Designing a minibinder against a RatA family toxin

The binder covers a surface built from a helix, neighbouring strands and their connecting loops on a type II toxin-antitoxin system RatA family toxin from a Gammaproteobacteria bacterium. Leucine, valine and phenylalanine side chains make much of this surface greasy, with charged and polar groups around them. The binder, 68 residues long, lays its first helix across the site, while its strands meet the target's helix.

Target sequence: MKEISRSALLPFSAKQMFDVVNDVALYQDYLPSCSRSEVIESSPEFMVARLTLTKAGVSQQFTTRNKLVDPQRIDLQLVEGPFTSLNGYWLFSQLGNDGCKTEMNLTFDFNSRMLNATFGKVFEQVADSLVEAFCDRAKVLYSND

Starting binder sequence: MTKEQRQLAFVILLLMIINEKFGELIDKPEAKFEFGDVKITARRNGNTVTFTFEYEDEVRQVTLELEQ

Folding the sequences together gives this model.
Amino acid sequence: MKEISRSALLPFSAKQMFDVVNDVALYQDYLPSCSRSEVIESSPEFMVARLTLTKAGVSQQFTTRNKLVDPQRIDLQLVEGPFTSLNGYWLFSQLGNDGCKTEMNLTFDFNSRMLNATFGKVFEQVADSLVEAFCDRAKVLYSND
Amino acid sequence: MTKEQRQLAFVILLLMIINEKFGELIDKPEAKFEFGDVKITARRNGNTVTFTFEYEDEVRQVTLELEQ
């Protein structure tokens, strides 16, 4: 089992960052290599989301069921994908009037020591890129010039 | 494709997304790449690339068709 944690202090509110991360239908418009992002089901308390990543003609798809506590938390659980197991969460903690601590945690496992070792290192870089991409998106949506 | 081969393909996909050096090396007829303790050898034949992963005493292989 591998665990990856990342956090960032961002000049956007917890609600703003929650909305950026939870607006899954828009991922395909701005996340690199996300060729399709779909909301399969949703309510105020949950979302079933399916993402397709594509690079150089190779595609992989995965589906999660997310539990939502707006604007503080998103819990993710794998429904279908190339993992043996995948779980995770996002936390959004309000800092004063203008800021947020955004935290991400992913826990995954594969039936292979090699795959766990490889994915662990890859996911560290993916996590950094993902947090940066959401921060950049928030700047587009919410920044004052 | 077996479950394990699908997982290997997913690793390659993520590597191509996050690592520009890896993407550049797989355009060659043969290239070797080390990622932590994992050694990856890519052998290209046209649009098809065979990736061999070596880790400790394990060897795994997957063949993918890439656009290029």

Every structure and binding outcome here comes from computer prediction, not from measurement. Each mutant is made from, and compared with, the best design so far, called the reference. The starting binder is the first reference, and all changes are to the binder.

The first mutant, Val11His, alters a first-helix residue that rests against the target's Thr118 and Phe119. Predicted affinity is essentially unchanged. The histidine stays against Phe119, reaches Leu115 and hydrogen-bonds to Thr118, while the binder's Arg6 and Gln7 each give up a hydrogen bond. Gains and losses may cancel, and valine stays.

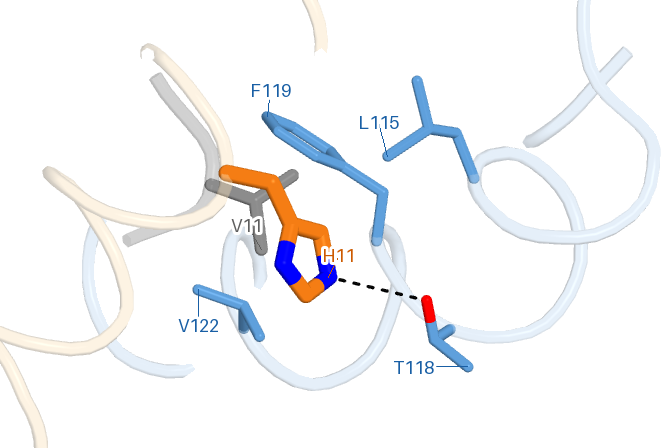
Val11His beside the target's Leu115, Thr118, Phe119 and Val122, with the old side chain gray, the new one orange and target residues blue. Dashes in these pictures mark polar contacts in a single prediction; the text goes by what most predictions agree on, which may be fewer bonds.

Leu13Ala comes paired with Asp57Glu. Leu13, in the first helix, lies among the target's Leu53, Thr54, Lys55, Val58 and Gln60, while Asp57, in a loop, only grazes the target's Arg113. The mutant underperforms in silico. Ala13 hardly reaches the target and Glu57 makes no lasting contact. Lost leucine packing is the likelier cause, though this pair cannot establish that.

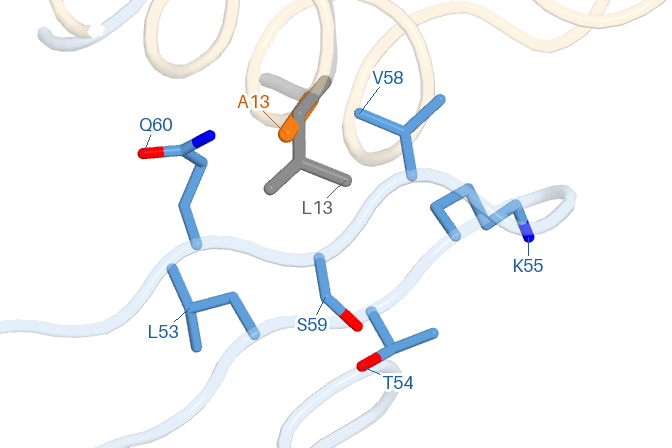
Leu13Ala with the target's stretch from Leu53 to Gln60.

One turn along the helix, Met16 touches the target's Lys55, Ala56 and Val58. With Met16Ile, predicted affinity decreases. Isoleucine keeps Lys55 and Ala56 but misses Val58, probably because a side chain that branches near the backbone lacks methionine's flexible reach.

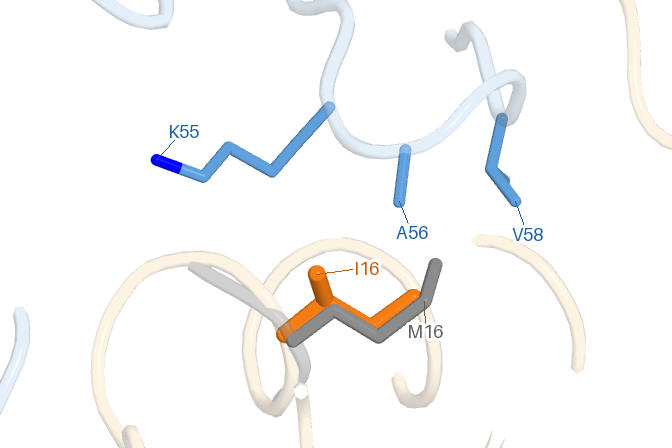
Met16Ile near the target's Lys55, Ala56 and Val58.

Phe35Trp and Arg60Leu both lie in the binder's strands, where Phe35 meets the target's Lys121 and Val122 and Arg60 meets its Met114. This mutant is level with the reference by the score. Trp35 adds the target's Thr118 and Leu60 adds Leu115, but the binder's Arg6 loses its hydrogen bonds and salt bridge. The extra packing may merely offset that loss, and neither change is kept.

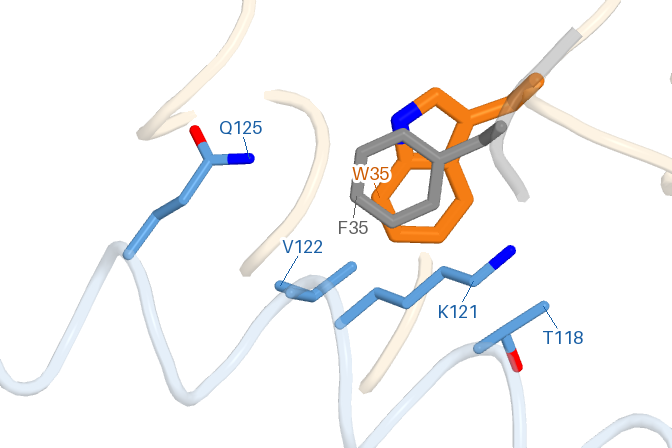
Phe35Trp against the target's Thr118, Lys121, Val122 and Gln125.

Phe10Trp enlarges a first-helix ring that sits among the target's Gln60, Pro82, Phe83 and Phe119. The mutant is expected to bind about as well as the reference. Tryptophan trades Pro82 and Phe119 for Leu53, Gln61 and Phe62, and hydrogen-bonds to Gln60, while the binder's Arg6 again loses its polar contacts. The site seems to accept a larger ring without rewarding it.

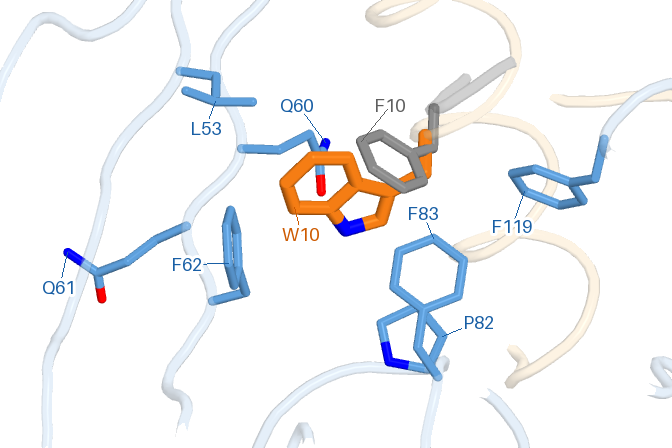
Phe10Trp among target residues including Gln60, Phe62, Pro82, Phe83 and Phe119.

Next come Ile17Ala and Gly23Leu. Ile17, in the first helix, presses against the target's Ser33, Leu53 and Lys55, whereas Gly23, in the second helix, has no regular partner on the target. Predicted affinity increases, and this mutant becomes the reference. Ala17 and Leu23 touch the target only lightly, but the binder's Phe10 gains the target's Phe110 and Phe123. Less bulk at position 17 may let the helix settle more closely, or leucine may steady the second helix better than glycine. Neither change is tested alone, so the credit belongs to the pair.

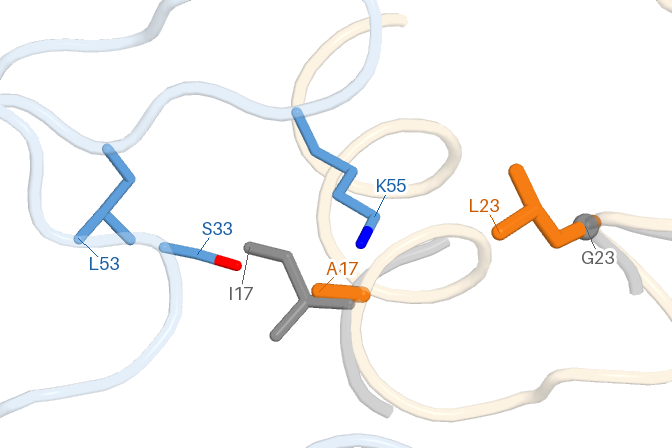
Ile17Ala and Gly23Leu with the target's Ser33, Leu53 and Lys55.

Ala9Gly and Leu13Phe both fall in the first helix. Ala9 brushes the target's Val58 and Gln60, and Leu13 now lies against its Leu53, Lys55, Val58, Ser59 and Gln60. The mutant is expected to be a much weaker binder. Gly9 makes no consistent contact, Phe13 keeps most of leucine's neighbours, and the binder's Arg6 loses its hydrogen bonds and salt bridge. The ring may displace the helix, glycine may loosen it, or both.

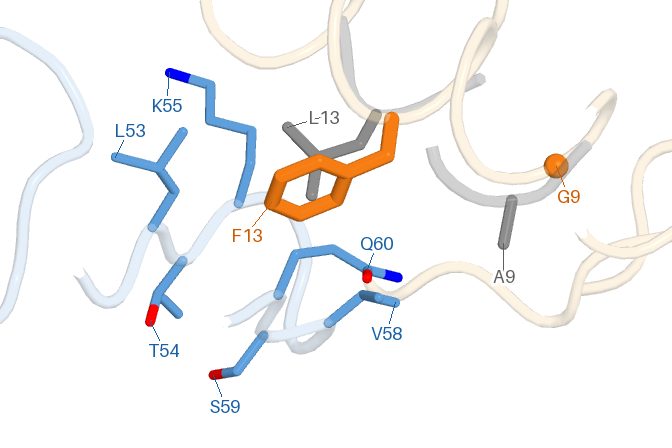
Leu13Phe and Ala9Gly beside target residues including Leu53, Lys55, Val58 and Gln60.

Leu13Gln puts a polar side chain of similar size into that same cluster around the target's Leu53 and Val58. Predicted affinity decreases sharply. Glutamine hydrogen-bonds to the target's Gln60 and to the backbone of Lys55 and Val58, but leaves Leu53, and the binder's Arg6 loses its salt bridge. The new hydrogen bonds apparently cannot replace a well-fitted hydrophobic group.

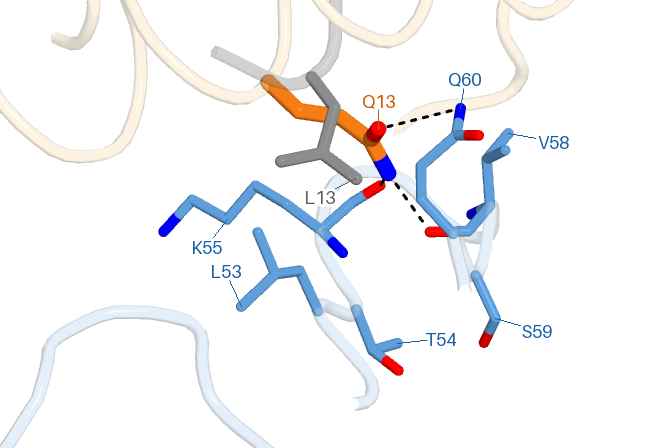
Leu13Gln beside the target's Leu53, Lys55, Val58 and Gln60.

Glu67Gln removes a charge from the binder's tail, which lies along the target's Ala56 and Gly57 and forms a backbone-to-backbone hydrogen bond with Ala56. The mutant ties with the reference in silico and is not adopted. Glutamine preserves all these contacts, as one would expect if the main chain matters more here than the charge.

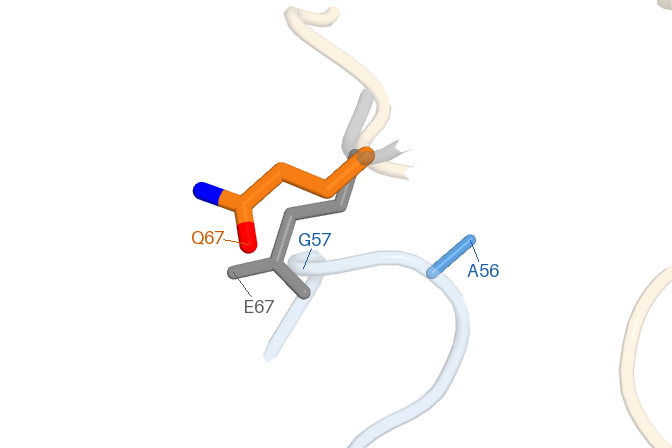
Glu67Gln next to the target's Ala56 and Gly57.

Asp27Asn alters a second-helix residue with no persistent target contact. Predicted affinity holds about steady. Asparagine also stays clear of the target, so this charge seems to matter little, and aspartate remains.

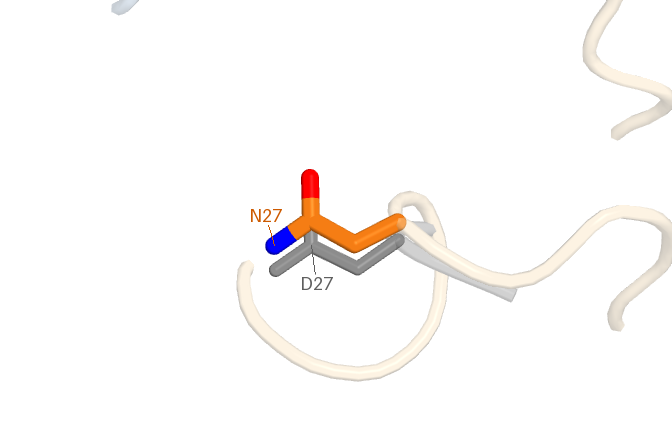
Asp27Asn, with no target residue close enough to be drawn.

Another mutant combines Leu13Ala, at the leucine facing the target's Leu53 and Val58, with Ile18Phe, at a first-helix residue touching its Val122, Gln125 and Val126. It is inferior by the score. Ala13 retains only Gln60, Phe18 shifts to Val126 and Ser129, and the binder's Arg6 loses its polar contacts. Whatever the ring contributes, it does not appear to cover the loss of leucine.

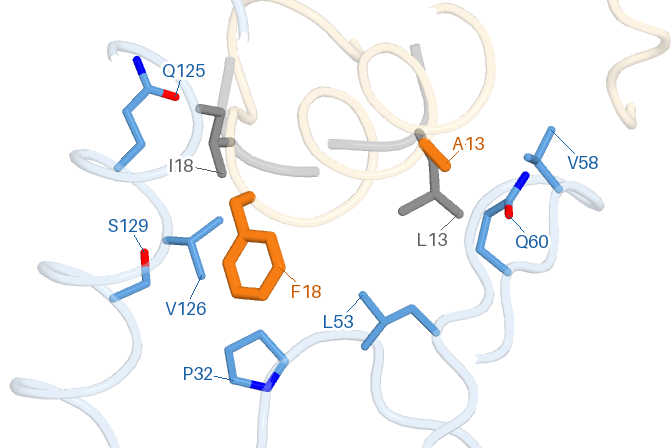
Leu13Ala and Ile18Phe with target residues including Leu53, Val58, Gln60, Val126 and Ser129.

Arg6, early in the first helix, forms a salt bridge with the target's Glu80, hydrogen-bonds to the backbone of Gln61 and lies over Gly81 and Pro82. Its own backbone bonds to the target's Gln60. The Arg6Trp mutant is expected to be a weaker binder. Only the bond to Gln60 survives, which suggests that a neutral ring cannot stand in for arginine's charged, hydrogen-bonding tip.

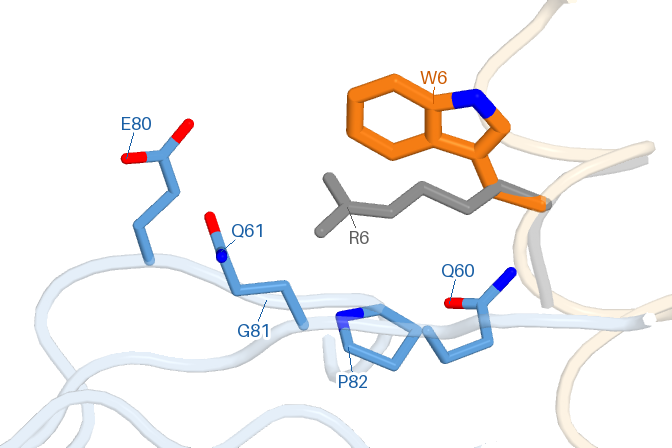
Arg6Trp near the target's Gln60, Gln61, Glu80, Gly81 and Pro82.

Phe10Tyr and Phe35Asp alter two aromatic residues. Phe10 is surrounded by the target's Gln60, Pro82, Phe83, Phe110, Phe119 and Phe123, while Phe35 leans on its Lys121 and Val122. The mutant underperforms badly in silico. Tyr10 keeps all its neighbours except Phe123, and Asp35 exchanges its packing for a salt bridge with Lys121. Losing the ring at position 35 is a plausible cause, but so is placing a hydroxyl in the greasy site at position 10.

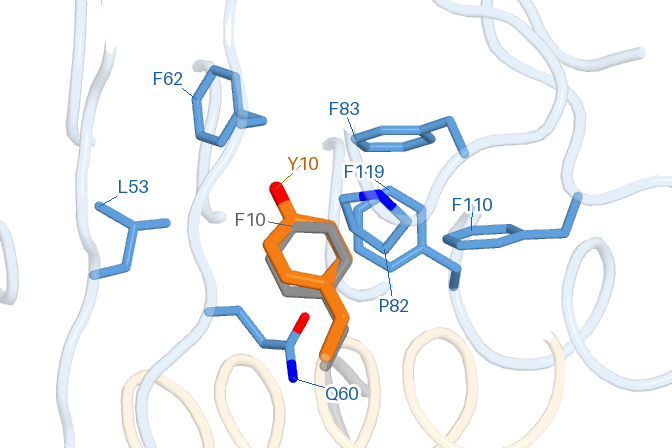
Phe10Tyr among target residues including Pro82, Phe83, Phe110 and Phe119.

Leu13Ala is then made alone, trimming the side chain that spans the target's Leu53, Lys55, Val58, Ser59 and Gln60. There is a large decrease in predicted affinity. Alanine just skims Lys55, Val58 and Gln60, and the binder's Arg6 loses its hydrogen bonds and salt bridge. This change is therefore costly by itself, probably because leucine both fills the site and holds the helix in position.

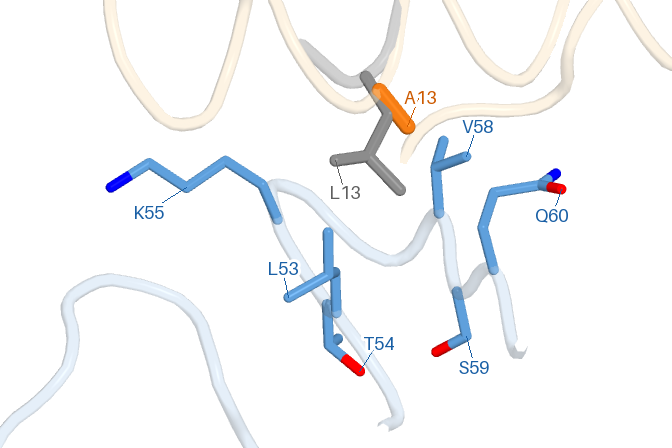
Leu13Ala alone, beside the target's Leu53, Lys55, Val58, Ser59 and Gln60.

Leu15Met and Glu67Lys affect a first-helix contact with the target's Val122 and the tail's contact with its Ala56 and Gly57. The mutant is comparable to the reference by the score, and neither change is retained. Met15 still meets Val122, and Lys67 keeps the backbone bond to Ala56 despite the reversed charge, again pointing to a main-chain role.

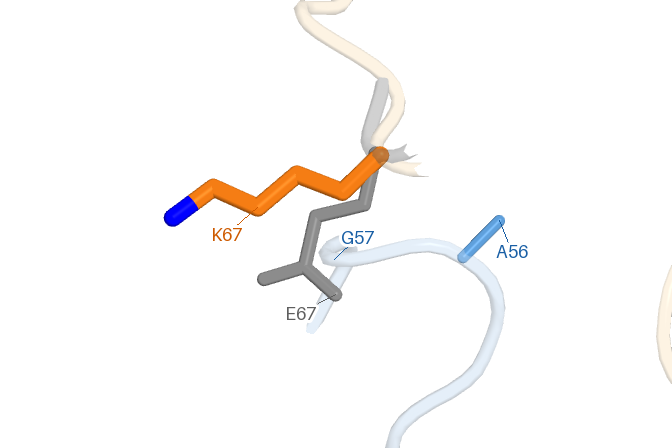
Glu67Lys next to the target's Ala56 and Gly57.

Arg6Lys keeps a positive charge at the residue that engages the target's Gln61, Glu80, Gly81 and Pro82. Predicted affinity decreases. Like tryptophan, lysine retains only the backbone bond to the target's Gln60. Charge alone seems insufficient, and arginine's longer reach and broad guanidinium group probably let it hold Glu80 and Gln61 together.

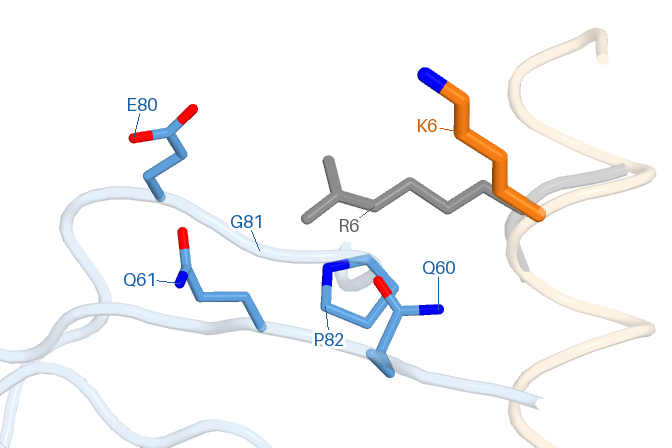
Arg6Lys near the target's Gln60, Gln61, Glu80, Gly81 and Pro82.

Leu14Phe changes a residue in the middle of the first helix that faces the target's Phe119, Val122 and Phe123. The mutant outperforms the reference in silico and takes its place. The ring keeps Phe119 and Val122, gives up Phe123 and gains Leu53 and Val126, while the binder's Phe10 picks up the target's Phe62. By spanning the gap between the target's strand and helix, phenylalanine likely fills this hydrophobic space better.

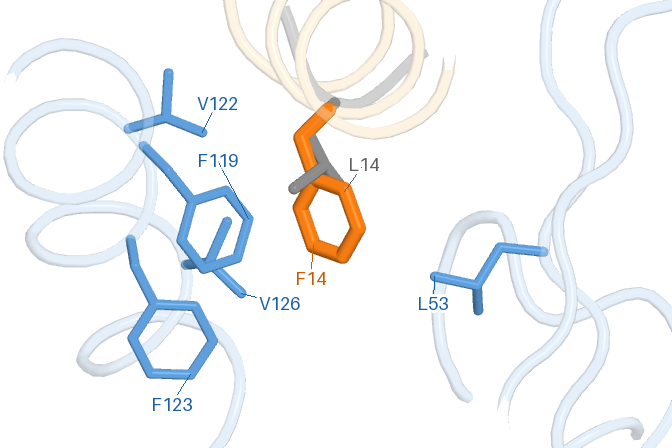
Leu14Phe among the target's Leu53, Phe119, Val122, Phe123 and Val126.

Met16Val shortens the side chain lying along the target's Lys55, Ala56 and Val58. This mutant is expected to be a weaker binder. Valine reaches only Lys55, and the binder's Leu64 also loses the target's Val58. As with isoleucine, a short, branched side chain seems unable to cover this patch.

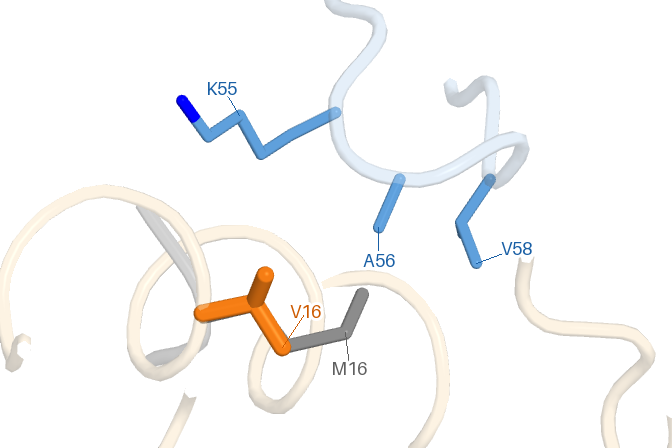
Met16Val near the target's Lys55, Ala56 and Val58.

Lys3Arg and Phe53Leu alter a residue at the start of the first helix that glances off the target's Thr84 and a strand residue that rests on its Met114. Predicted affinity hardly moves, so neither is carried forward. Arg3 makes only faint contact with the target's Phe83 and Thr84, and the binder's new Leu53 still meets Met114. These conservative changes appear to do the same jobs as the originals.

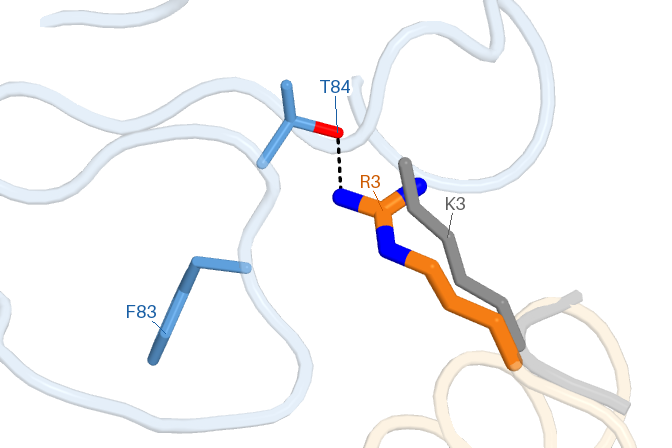
Lys3Arg beside the target's Phe83 and Thr84.

The best design overall carries Leu14Phe, Ile17Ala and Gly23Leu. It is expected to be a much stronger binder than the starting design, and its interface is predicted with confidence.

Final binder sequence: MTKEQRQLAFVILFLMAINEKFLELIDKPEAKFEFGDVKITARRNGNTVTFTFEYEDEVRQVTLELEQ

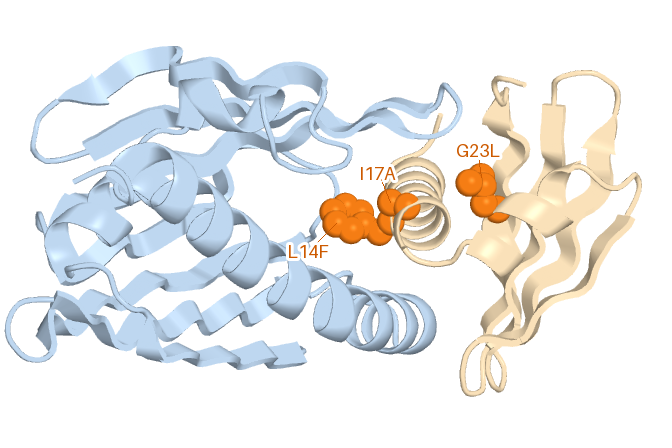
The whole final complex, with the target pale blue, the binder pale orange and the side chains that differ from the start as orange spheres.

Against this target, the predictions favor a helix with a closely fitted hydrophobic face. Binder position 13 does best with leucine against the target's Leu53 and Val58, and position 14 with phenylalanine reaching from Leu53 to Phe119, Val122 and Val126. Position 10 suits phenylalanine among the target's aromatic residues, with tryptophan tolerated. Position 16 prefers the long, unbranched methionine, and position 6 prefers arginine directed at the target's Glu80 and Gln61. Alanine at 17 and leucine at 23 are favored as a pair.

Around that core, the models support an aromatic ring at binder position 35 against the target's Lys121 and Val122, strand side chains covering its Met114, and acidic loop residues near its Arg113. Binder positions 3, 11, 15, 27, 53, 60 and 67 accept the substitutions tried. The predictions argue against alanine or glutamine at 13, isoleucine or valine at 16, and lysine or tryptophan at 6. They also disfavor glycine at 9 with phenylalanine at 13, and tyrosine at 10 with aspartate at 35. On this surface, a new hydrogen bond or salt bridge is not predicted to repay the loss of good hydrophobic packing.